Nanobody variants against a polymerase beta nucleotidyltransferase domain-containing protein

The target was a polymerase beta nucleotidyltransferase domain-containing protein from Desulfuromonadia.

Target sequence: MPENSAQIDTIAAFLRRQATVRFAYLFGSRARGDAGRLSDIDIAVFLDPGLDLFTCRLQLMEQLAVTLHSDRFDLVVLNDAPTTLRYEVIRDGRVLKEDKPLRVDFETGVLRGYLDTAPLRKTQQAYLRQQLAGERNHG

Starting nanobody, numbered sequentially: QLQLVESGGGLVQAGGSMRLSCAASGSIIGYDMGWHRQAPGKQRELVAAILNDTTVYDDSVKGRFTISRDNTKNTVYLQMNSLKVEDTAVYYCARDLPPPGDPDDYWGQGTQVTVSS

Folding the sequences together gives this model.
């Protein structure tokens, strides 16, 4: 079956009932509009500070899988996600659950952090490309 | 090749206001766009950036400057209020962090802003 807005609406309704979830996004190919019919649904959540992130993620995934009758989704916790993943989410994401003041603070921090670390990431990318090219030449 | 053209600079008295514009020759949707400035003898520094509806500002301009954009005109703006002599610089528009597969950063030629006491 092709994915549709009813499935995304079901996910949003589920997340809105979860008191531990402060805000959430749909991201990845479904948010960009280039998803195939076999693509997983990529969900990002920001949880209440102070929660056990690992346990909460597992509980949300279990409950969501029951709600959807499917495990064809991935759920990422933004609270401890890498900067590049956080940036991808705010760049491409579609808001599923809103907490405007907290989300604005989060996105501002992500953009500032991403821009502040850009020279480091460009240097790291250049090093990795050089290393991979050298490994191919070993033959 | 993306071209960025700044306009709106000039001479203004301290306490005054000025609006800079940056026209892009291509789409700015999905890119972080920024304003940078370079005062004489100093390194170029980020003033403000925007990604979608999210904005960041250098602490020295927060509350006085506002970055915005019009995606249908491919234009980024910098509204500068309560200007200080210390804001005197050449202001550059940039597309800082391209998506994968796009060219590296693009810069405009710059527009001079001079704030007189």
């Amino acid at each position: 079956m092709p994915e549709n807005s009813a499935q995304i609406d079901t996910i949003a309704a589920f997340l809105r009932r979860q008191a531990t979830v402060r805000f959430a996004y749909l991201f990845g190919s479904r948010a960009r509009g280039d998803a195939g019919r076999l693509s997983d649904i990529d969900i990002a959540v920001f949880l209440d500070p102070g929660l056990d992130l690992f346990t909460c993620r597992l509980q949300l995934m279990e409950q969501l899988a029951v709600t959807l009758h499917s495990d064809r989704f991935d759920l990422v916790v933004l609270n401890d996600a890498p900067t590049t993943l956080r940036y991808e989410v705010i760049r491409d994401g579609r808001v599923l659950k809103e907490d405007k003041p907290l989300r604005v603070d989060f996105e501002t921090g992500v953009l500032r952090g991403y821009l502040d670390t850009a020279p480091l990431r460009k240097t790291q990318q250049a090093y990795l490309r050089q290393q991979l090219a050298g490994e191919r030449n070993h033959g | 090749q993306l071209q960025l053209v700044e306009s709106g600079g000039g001479l203004v008295q301290a306490g005054g206001s000025m609006r800079l514009s940056c026209a892009a020759s291509g789409s700015i949707i999905g890119y972080d766009m920024g304003w940078h400035r370079q005062a004489p003898g100093k390194q170029r520094e980020l003033v403000a950036a925007i990604l979608n509806d999210t904005t960041v500002y250098d602490d020295s301009v927060k509350g006085r400057f506002t970055i915005s954009r019009d995606n249908t005109k491919n234009t980024v703006y910098l509204q500068m209020n309560s200007l200080k002599v210390e804001d005197t610089a050449v202001y550059y528009c940039a597309r800082d962090l391209p998506p994968p597969g796009d060219p590296d950063d693009y810069w405009g030629q710059g527009t001079q802003v001079t704030v007189s006491s």

All structures and binding changes described here were computed, not measured.

1. When the CDR2 swaps Asn52 to Gln and Thr54 to Asn were modeled, the complex was greatly destabilized. In the starting binder, Asn52 hydrogen-bonded to the backbone of target Ile90 and Arg91, while Thr54 hydrogen-bonded to target Glu107 and lay against Leu111. The variant could not be placed reliably, and the starting design remained the template, meaning the best design so far.

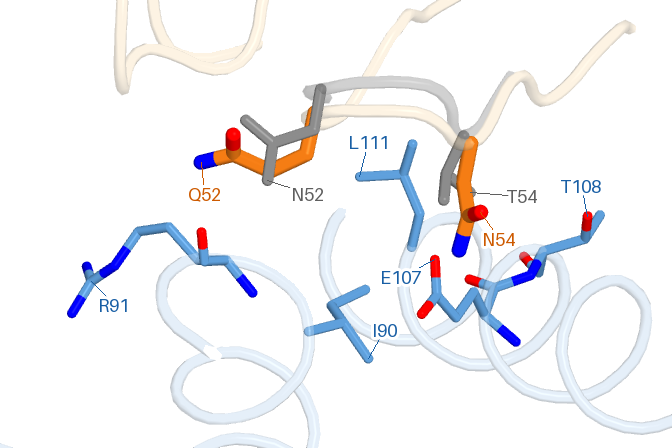
Asn52 to Gln and Thr54 to Asn on the earlier pose, with old side chains gray, new ones orange, and target residues including Ile90, Arg91 and Glu107 blue. Each close-up shows one of several predicted models, with close polar atoms joined by dashes; the text counts only contacts that most of the models share.

2. For this binder, Ile50 to Tyr in CDR2 was predicted to hinder binding severely. Ile50 only grazed target Leu111, and the variant had no dependable pose. There may have been too little room for an aromatic ring.

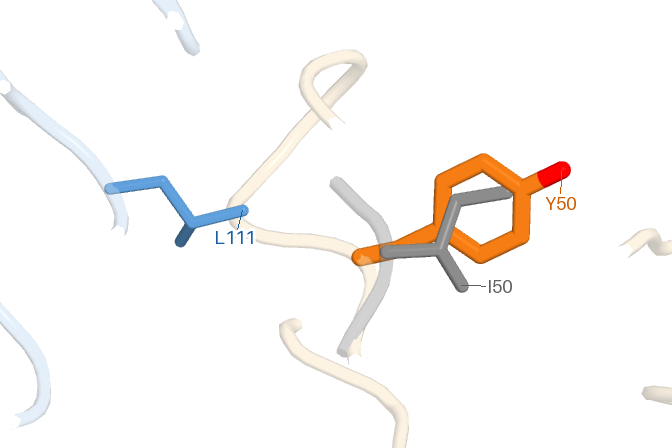
Ile50 to Tyr on the earlier pose, beside target Leu111.

3. With Asp32 to Ala in CDR1 and Leu97 to Pro in CDR3, predicted binding came out far stronger than for the template. Ala32 kept the aspartate's faint contact with target Tyr87 and Leu111, though not Leu115, and Pro97 only brushed target Tyr114, where leucine had packed. These contacts did not explain the gain. Removing a charge near hydrophobic residues or stiffening CDR3 may have helped. This design became the template.

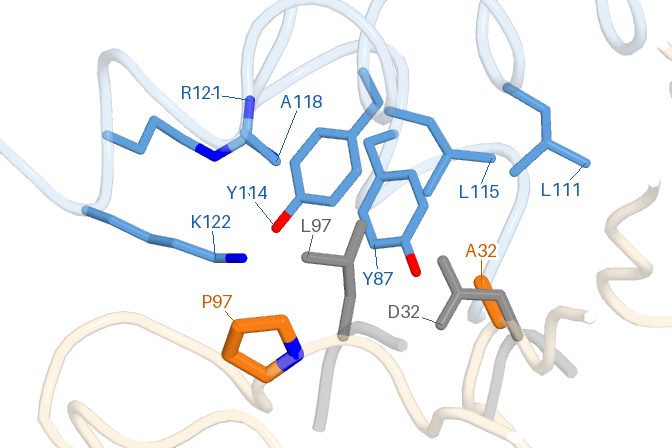
Asp32 to Ala and Leu97 to Pro, near target Tyr87, Leu111, Tyr114 and Leu115.

4. Pro100 to Asp within the binder's CDR3 disfavored modeled binding. Pro100 had lightly touched target Gln125, whereas Asp100 found no lasting partner. The binder shifted, and its Asp96 gained a hydrogen bond to target Tyr114. An unpaired charge or a looser loop may have outweighed that bond, and the swap was dropped.

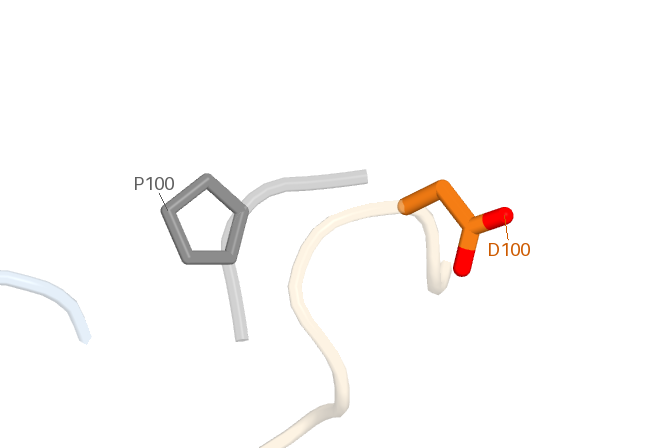
Pro100 to Asp, with the old binder laid onto the new pose.

5. Predicted affinity following Asp96 to Ile and Asp104 to Glu, both in CDR3, turned out higher. Ile96 packed against target Tyr114 and Leu115, which aspartate had only skimmed, and Glu104 just reached target Arg129, where Asp104 had lacked a regular partner. Binder Pro97 gained a backbone hydrogen bond to target Tyr114, and binder Pro99 settled against target Thr84 and Tyr87. A better hydrophobic match at position 96 was plausible, but neither swap was tested alone. Both entered the template.

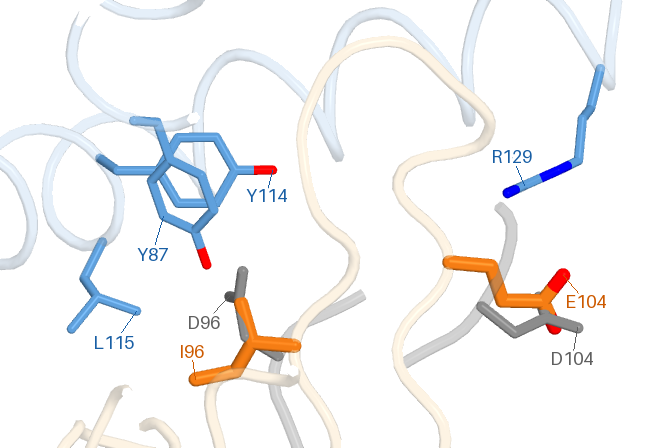
Asp96 to Ile and Asp104 to Glu, with target Tyr87, Tyr114, Leu115 and Arg129.

6. When Leu51 to Asp in CDR2 and Pro98 to Met in CDR3 were modeled, the complex was strongly destabilized. Leu51 had nestled among target Tyr87, Ile90, Arg91 and Leu111, and Pro98 against target Tyr87 and Arg91. No reliable pose emerged. Burying a carboxylate in that largely nonpolar patch was probably costly, although losing the proline may also have mattered.

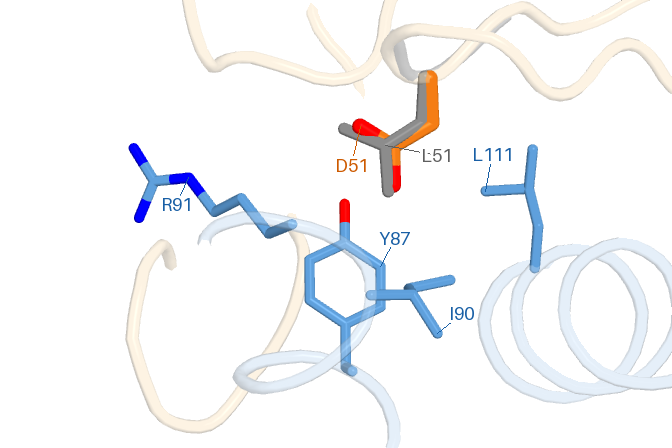
Leu51 to Asp on the earlier pose, among target Tyr87, Ile90, Arg91 and Leu111.

7. With Ile50 to Tyr and Val56 to Gly in CDR2, computed binding came out far weaker than for the template. The binder's placement was uncertain. Glycine removed a side chain that had rested on target Thr108, Leu111 and Arg112, but its own cost was unclear, since Tyr50 alone had fared badly in design 2.

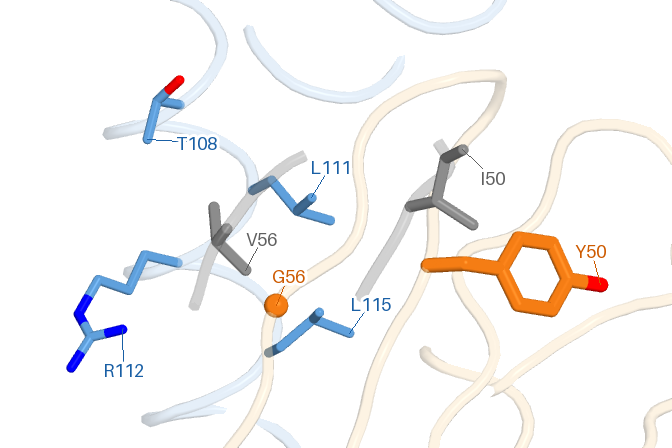
Ile50 to Tyr and Val56 to Gly, near target Thr108, Leu111 and Arg112.

8. Ala32 to Gly in CDR1 and Leu51 to Ile in CDR2 strongly disfavored predicted binding. Gly32 lost alanine's light contacts, and Ile51 retained only target Leu111 from leucine's patch. As the pose shifted, binder Pro99 lost its packing against target Thr84 and Tyr114, and binder Pro103 against target Gln125. Leucine's shape may have mattered beyond its hydrophobicity, though the glycine could have contributed.

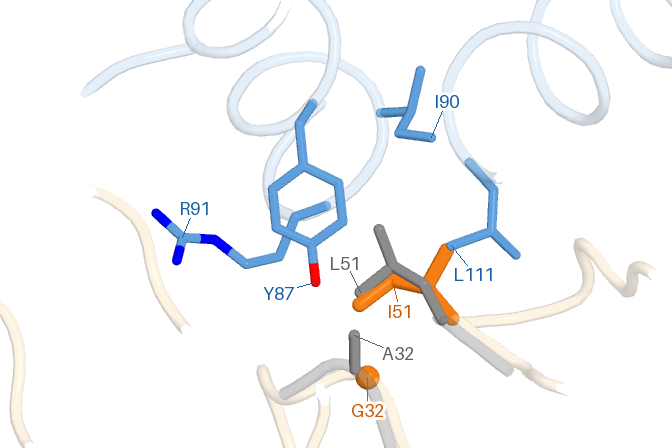
Ala32 to Gly and Leu51 to Ile, with target Tyr87, Ile90, Arg91 and Leu111.

9. Computed affinity following Thr55 to Ser and Val56 to Phe in CDR2 turned out much lower. Thr55 had only marginal contact with target Thr108, whereas Val56 fitted against target Thr108, Leu111 and Arg112. Phenylalanine may have been too bulky for that helix surface, but there was no trustworthy pose to show it.

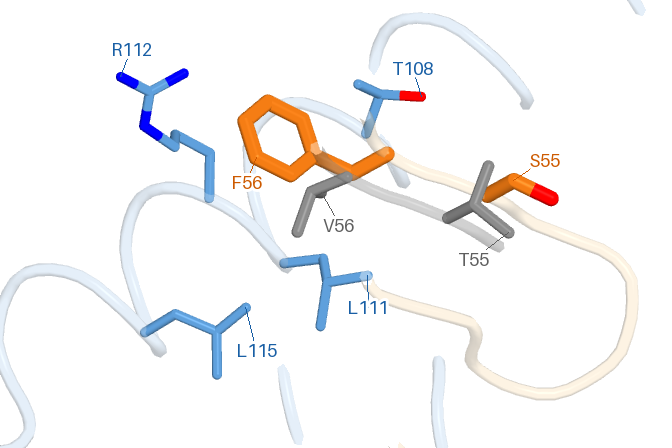
Thr55 to Ser and Val56 to Phe, beside target Thr108, Leu111 and Arg112.

10. When Ala49 to Leu and Thr54 to His in CDR2 were modeled, the complex was sharply destabilized. Ala49 had sat just within reach of target Leu111 and Leu115, and Thr54 had hydrogen-bonded to target Glu107. The variant could not be positioned with confidence. Either larger side chain might have crowded the helix.

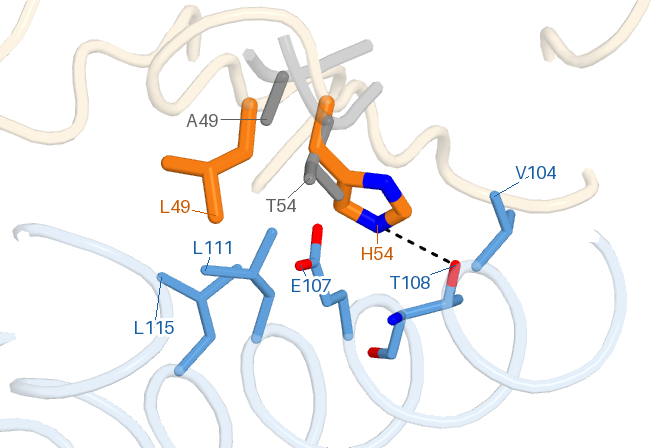
Ala49 to Leu and Thr54 to His, near target Glu107, Leu111 and Leu115.

11. For this binder, Thr54 to Tyr in CDR2 was predicted to hinder binding greatly. No dependable pose remained, and here the loss belonged to position 54 alone. Tyrosine's hydroxyl, at the end of a large ring, probably could not reproduce threonine's short-range bond to target Glu107 and close fit against Leu111.

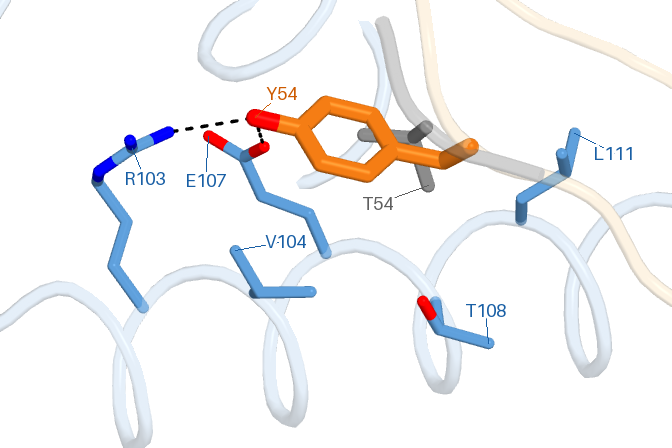
Thr54 to Tyr, with target Arg103, Val104, Glu107, Thr108 and Leu111.

12. With Val56 to Asp in CDR2 and Pro99 to Glu in CDR3, modeled binding came out much weaker than for the template. Asp56 formed a salt bridge with target Arg112 and stayed against Leu111, but lost valine's packing with Thr108. Glu99 traded proline's packing against target Thr84, Tyr87 and Tyr114 for a backbone hydrogen bond to Tyr114. The pose moved, bringing binder Ala49 onto target Leu115 and binder Lys62 near the likewise positive target Arg112. The new polar contacts apparently did not repay the lost packing and possible repulsion.

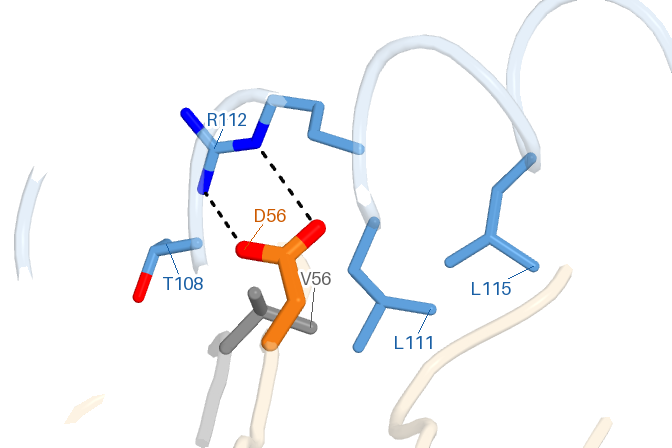
Val56 to Asp, beside target Thr108, Leu111, Arg112 and Leu115.

13. Asn52 to Ser and Thr54 to Val within CDR2 heavily disfavored computed binding. The shorter Ser52 no longer held the target backbone, and Val54 lay against target Glu107 and Thr108 with no hydroxyl to donate. Binder Asp53 gained a salt bridge to target Arg103 but approached the negative Glu107. Binder Pro99 exchanged target Thr84 for Glu88, while binder Leu51 and Pro103 lost packing with target Tyr87 and Gln125, respectively. The missing hydrogen bonds had probably kept CDR2 aligned.

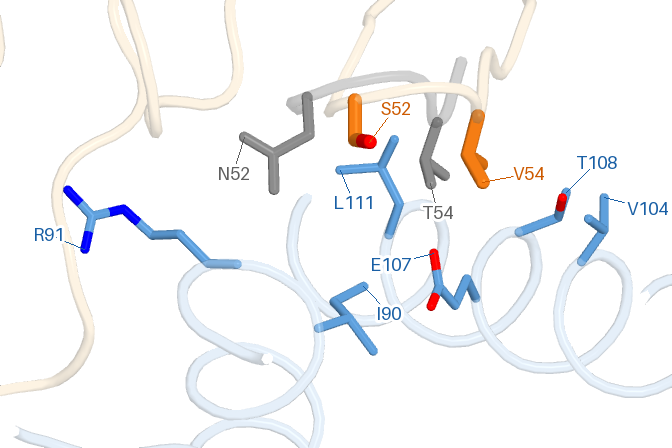
Asn52 to Ser and Thr54 to Val, near target Ile90, Arg91, Glu107 and Thr108.

14. Predicted affinity following Pro99 to Glu alone in CDR3 turned out lower. Glu99 formed a salt bridge with target Arg91, to which binder Pro98 added a backbone hydrogen bond. These seemed worth less than proline's fit against target Thr84, Tyr87 and Tyr114. Binder Pro103 also stopped packing against target Gln125. The milder loss than in design 12 suggested that Asp56 had carried its own cost.

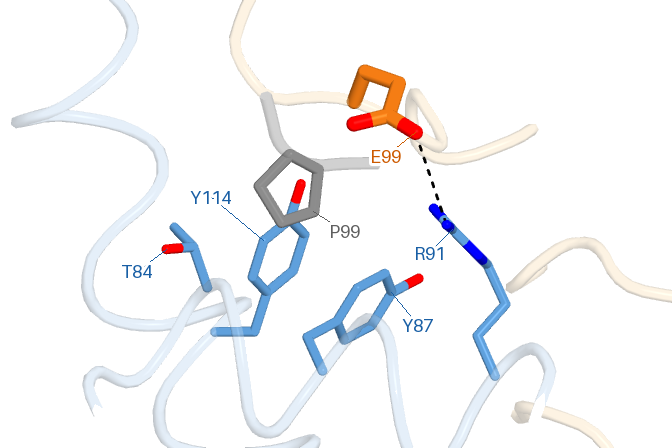
Pro99 to Glu, with target Thr84, Tyr87, Arg91 and Tyr114.

15. When Pro98 to Leu and Pro99 to Glu in CDR3 were modeled, the complex was greatly destabilized. Glu99 again paired with target Arg91, and binder Pro103 again loosened from target Gln125. Leu98 packed against target Arg91 and made a backbone hydrogen bond to it, but lost proline's fit against target Tyr87. Comparison with design 14 implied an added penalty from Leu98, perhaps through that lost contact or greater loop flexibility.

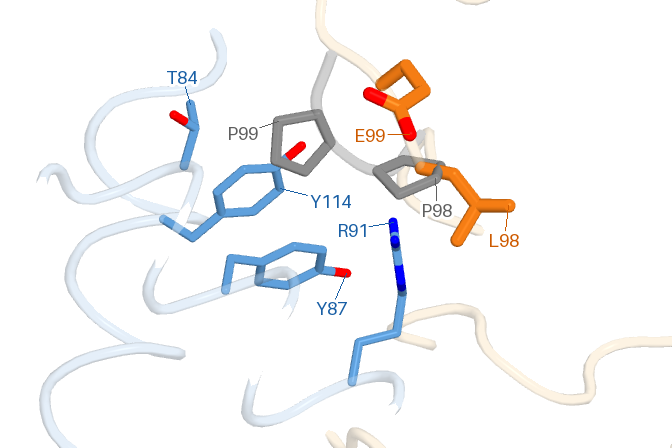
Pro98 to Leu and Pro99 to Glu, near target Thr84, Tyr87, Arg91 and Tyr114.

16. For this binder, Pro100 to Asp in CDR3 was predicted to help binding. Pro100 had no persistent target contact in the template, still design 5, whereas Asp100 formed a salt bridge with target Arg91. Binder Pro99 kept its packing, although Pro103 lost its own against target Gln125. The same swap had scored worse in design 4, so Ile96, Glu104 or both probably positioned the loop for this pairing. The swap was kept.

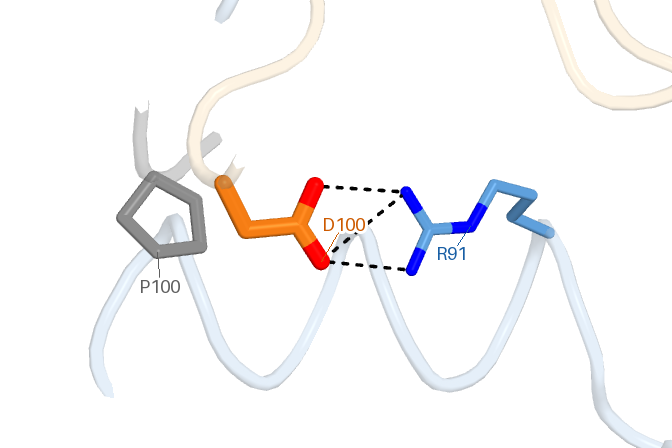
Pro100 to Asp, beside target Arg91.

Design 16 was the best overall, with far stronger predicted binding than the start and a confidently modeled interface. It carried Asp32 to Ala, Asp96 to Ile, Leu97 to Pro, Pro100 to Asp and Asp104 to Glu.

Final sequence: QLQLVESGGGLVQAGGSMRLSCAASGSIIGYAMGWHRQAPGKQRELVAAILNDTTVYDDSVKGRFTISRDNTKNTVYLQMNSLKVEDTAVYYCARIPPPDGDPEDYWGQGTQVTVSS

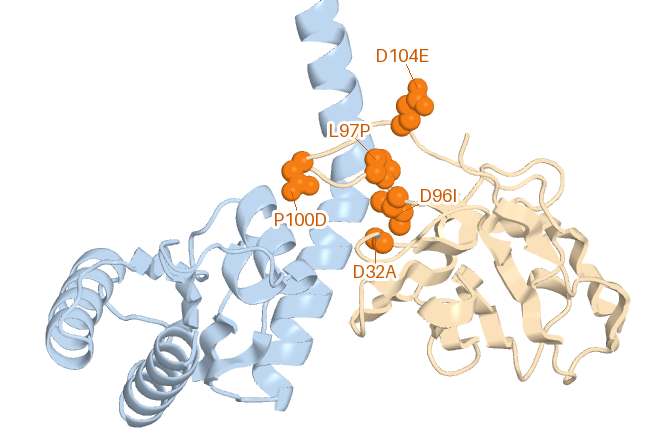
The final complex, with the target pale blue, the binder pale orange and side chains that differ from the start as orange spheres.

Against these target helices, the predictions favored a closely fitted CDR2. It had leucine at 51 for target Tyr87, Ile90, Arg91 and Leu111, asparagine at 52 for the target backbone, a small hydroxyl-bearing threonine at 54 for target Glu107, and a compact, nonpolar valine at 56 for target Thr108, Leu111 and Arg112. The backbone of binder Tyr57 also bonded to that arginine.

Elsewhere, the favored binder covered target Leu115 with hydrophobic Leu46 and Ile96, had a small, uncharged residue at 32, and used prolines at 97 to 99 along target Tyr87 and Tyr114. Its acidic Asp100 and Asp105 paired with target Arg91 and Lys122, respectively. The predictions argued against bulky rings at binder positions 50 and 54, against trading nonpolar packing at 56 or 99 for a salt bridge, and against adding a charge where the loop could not bring it to a partner.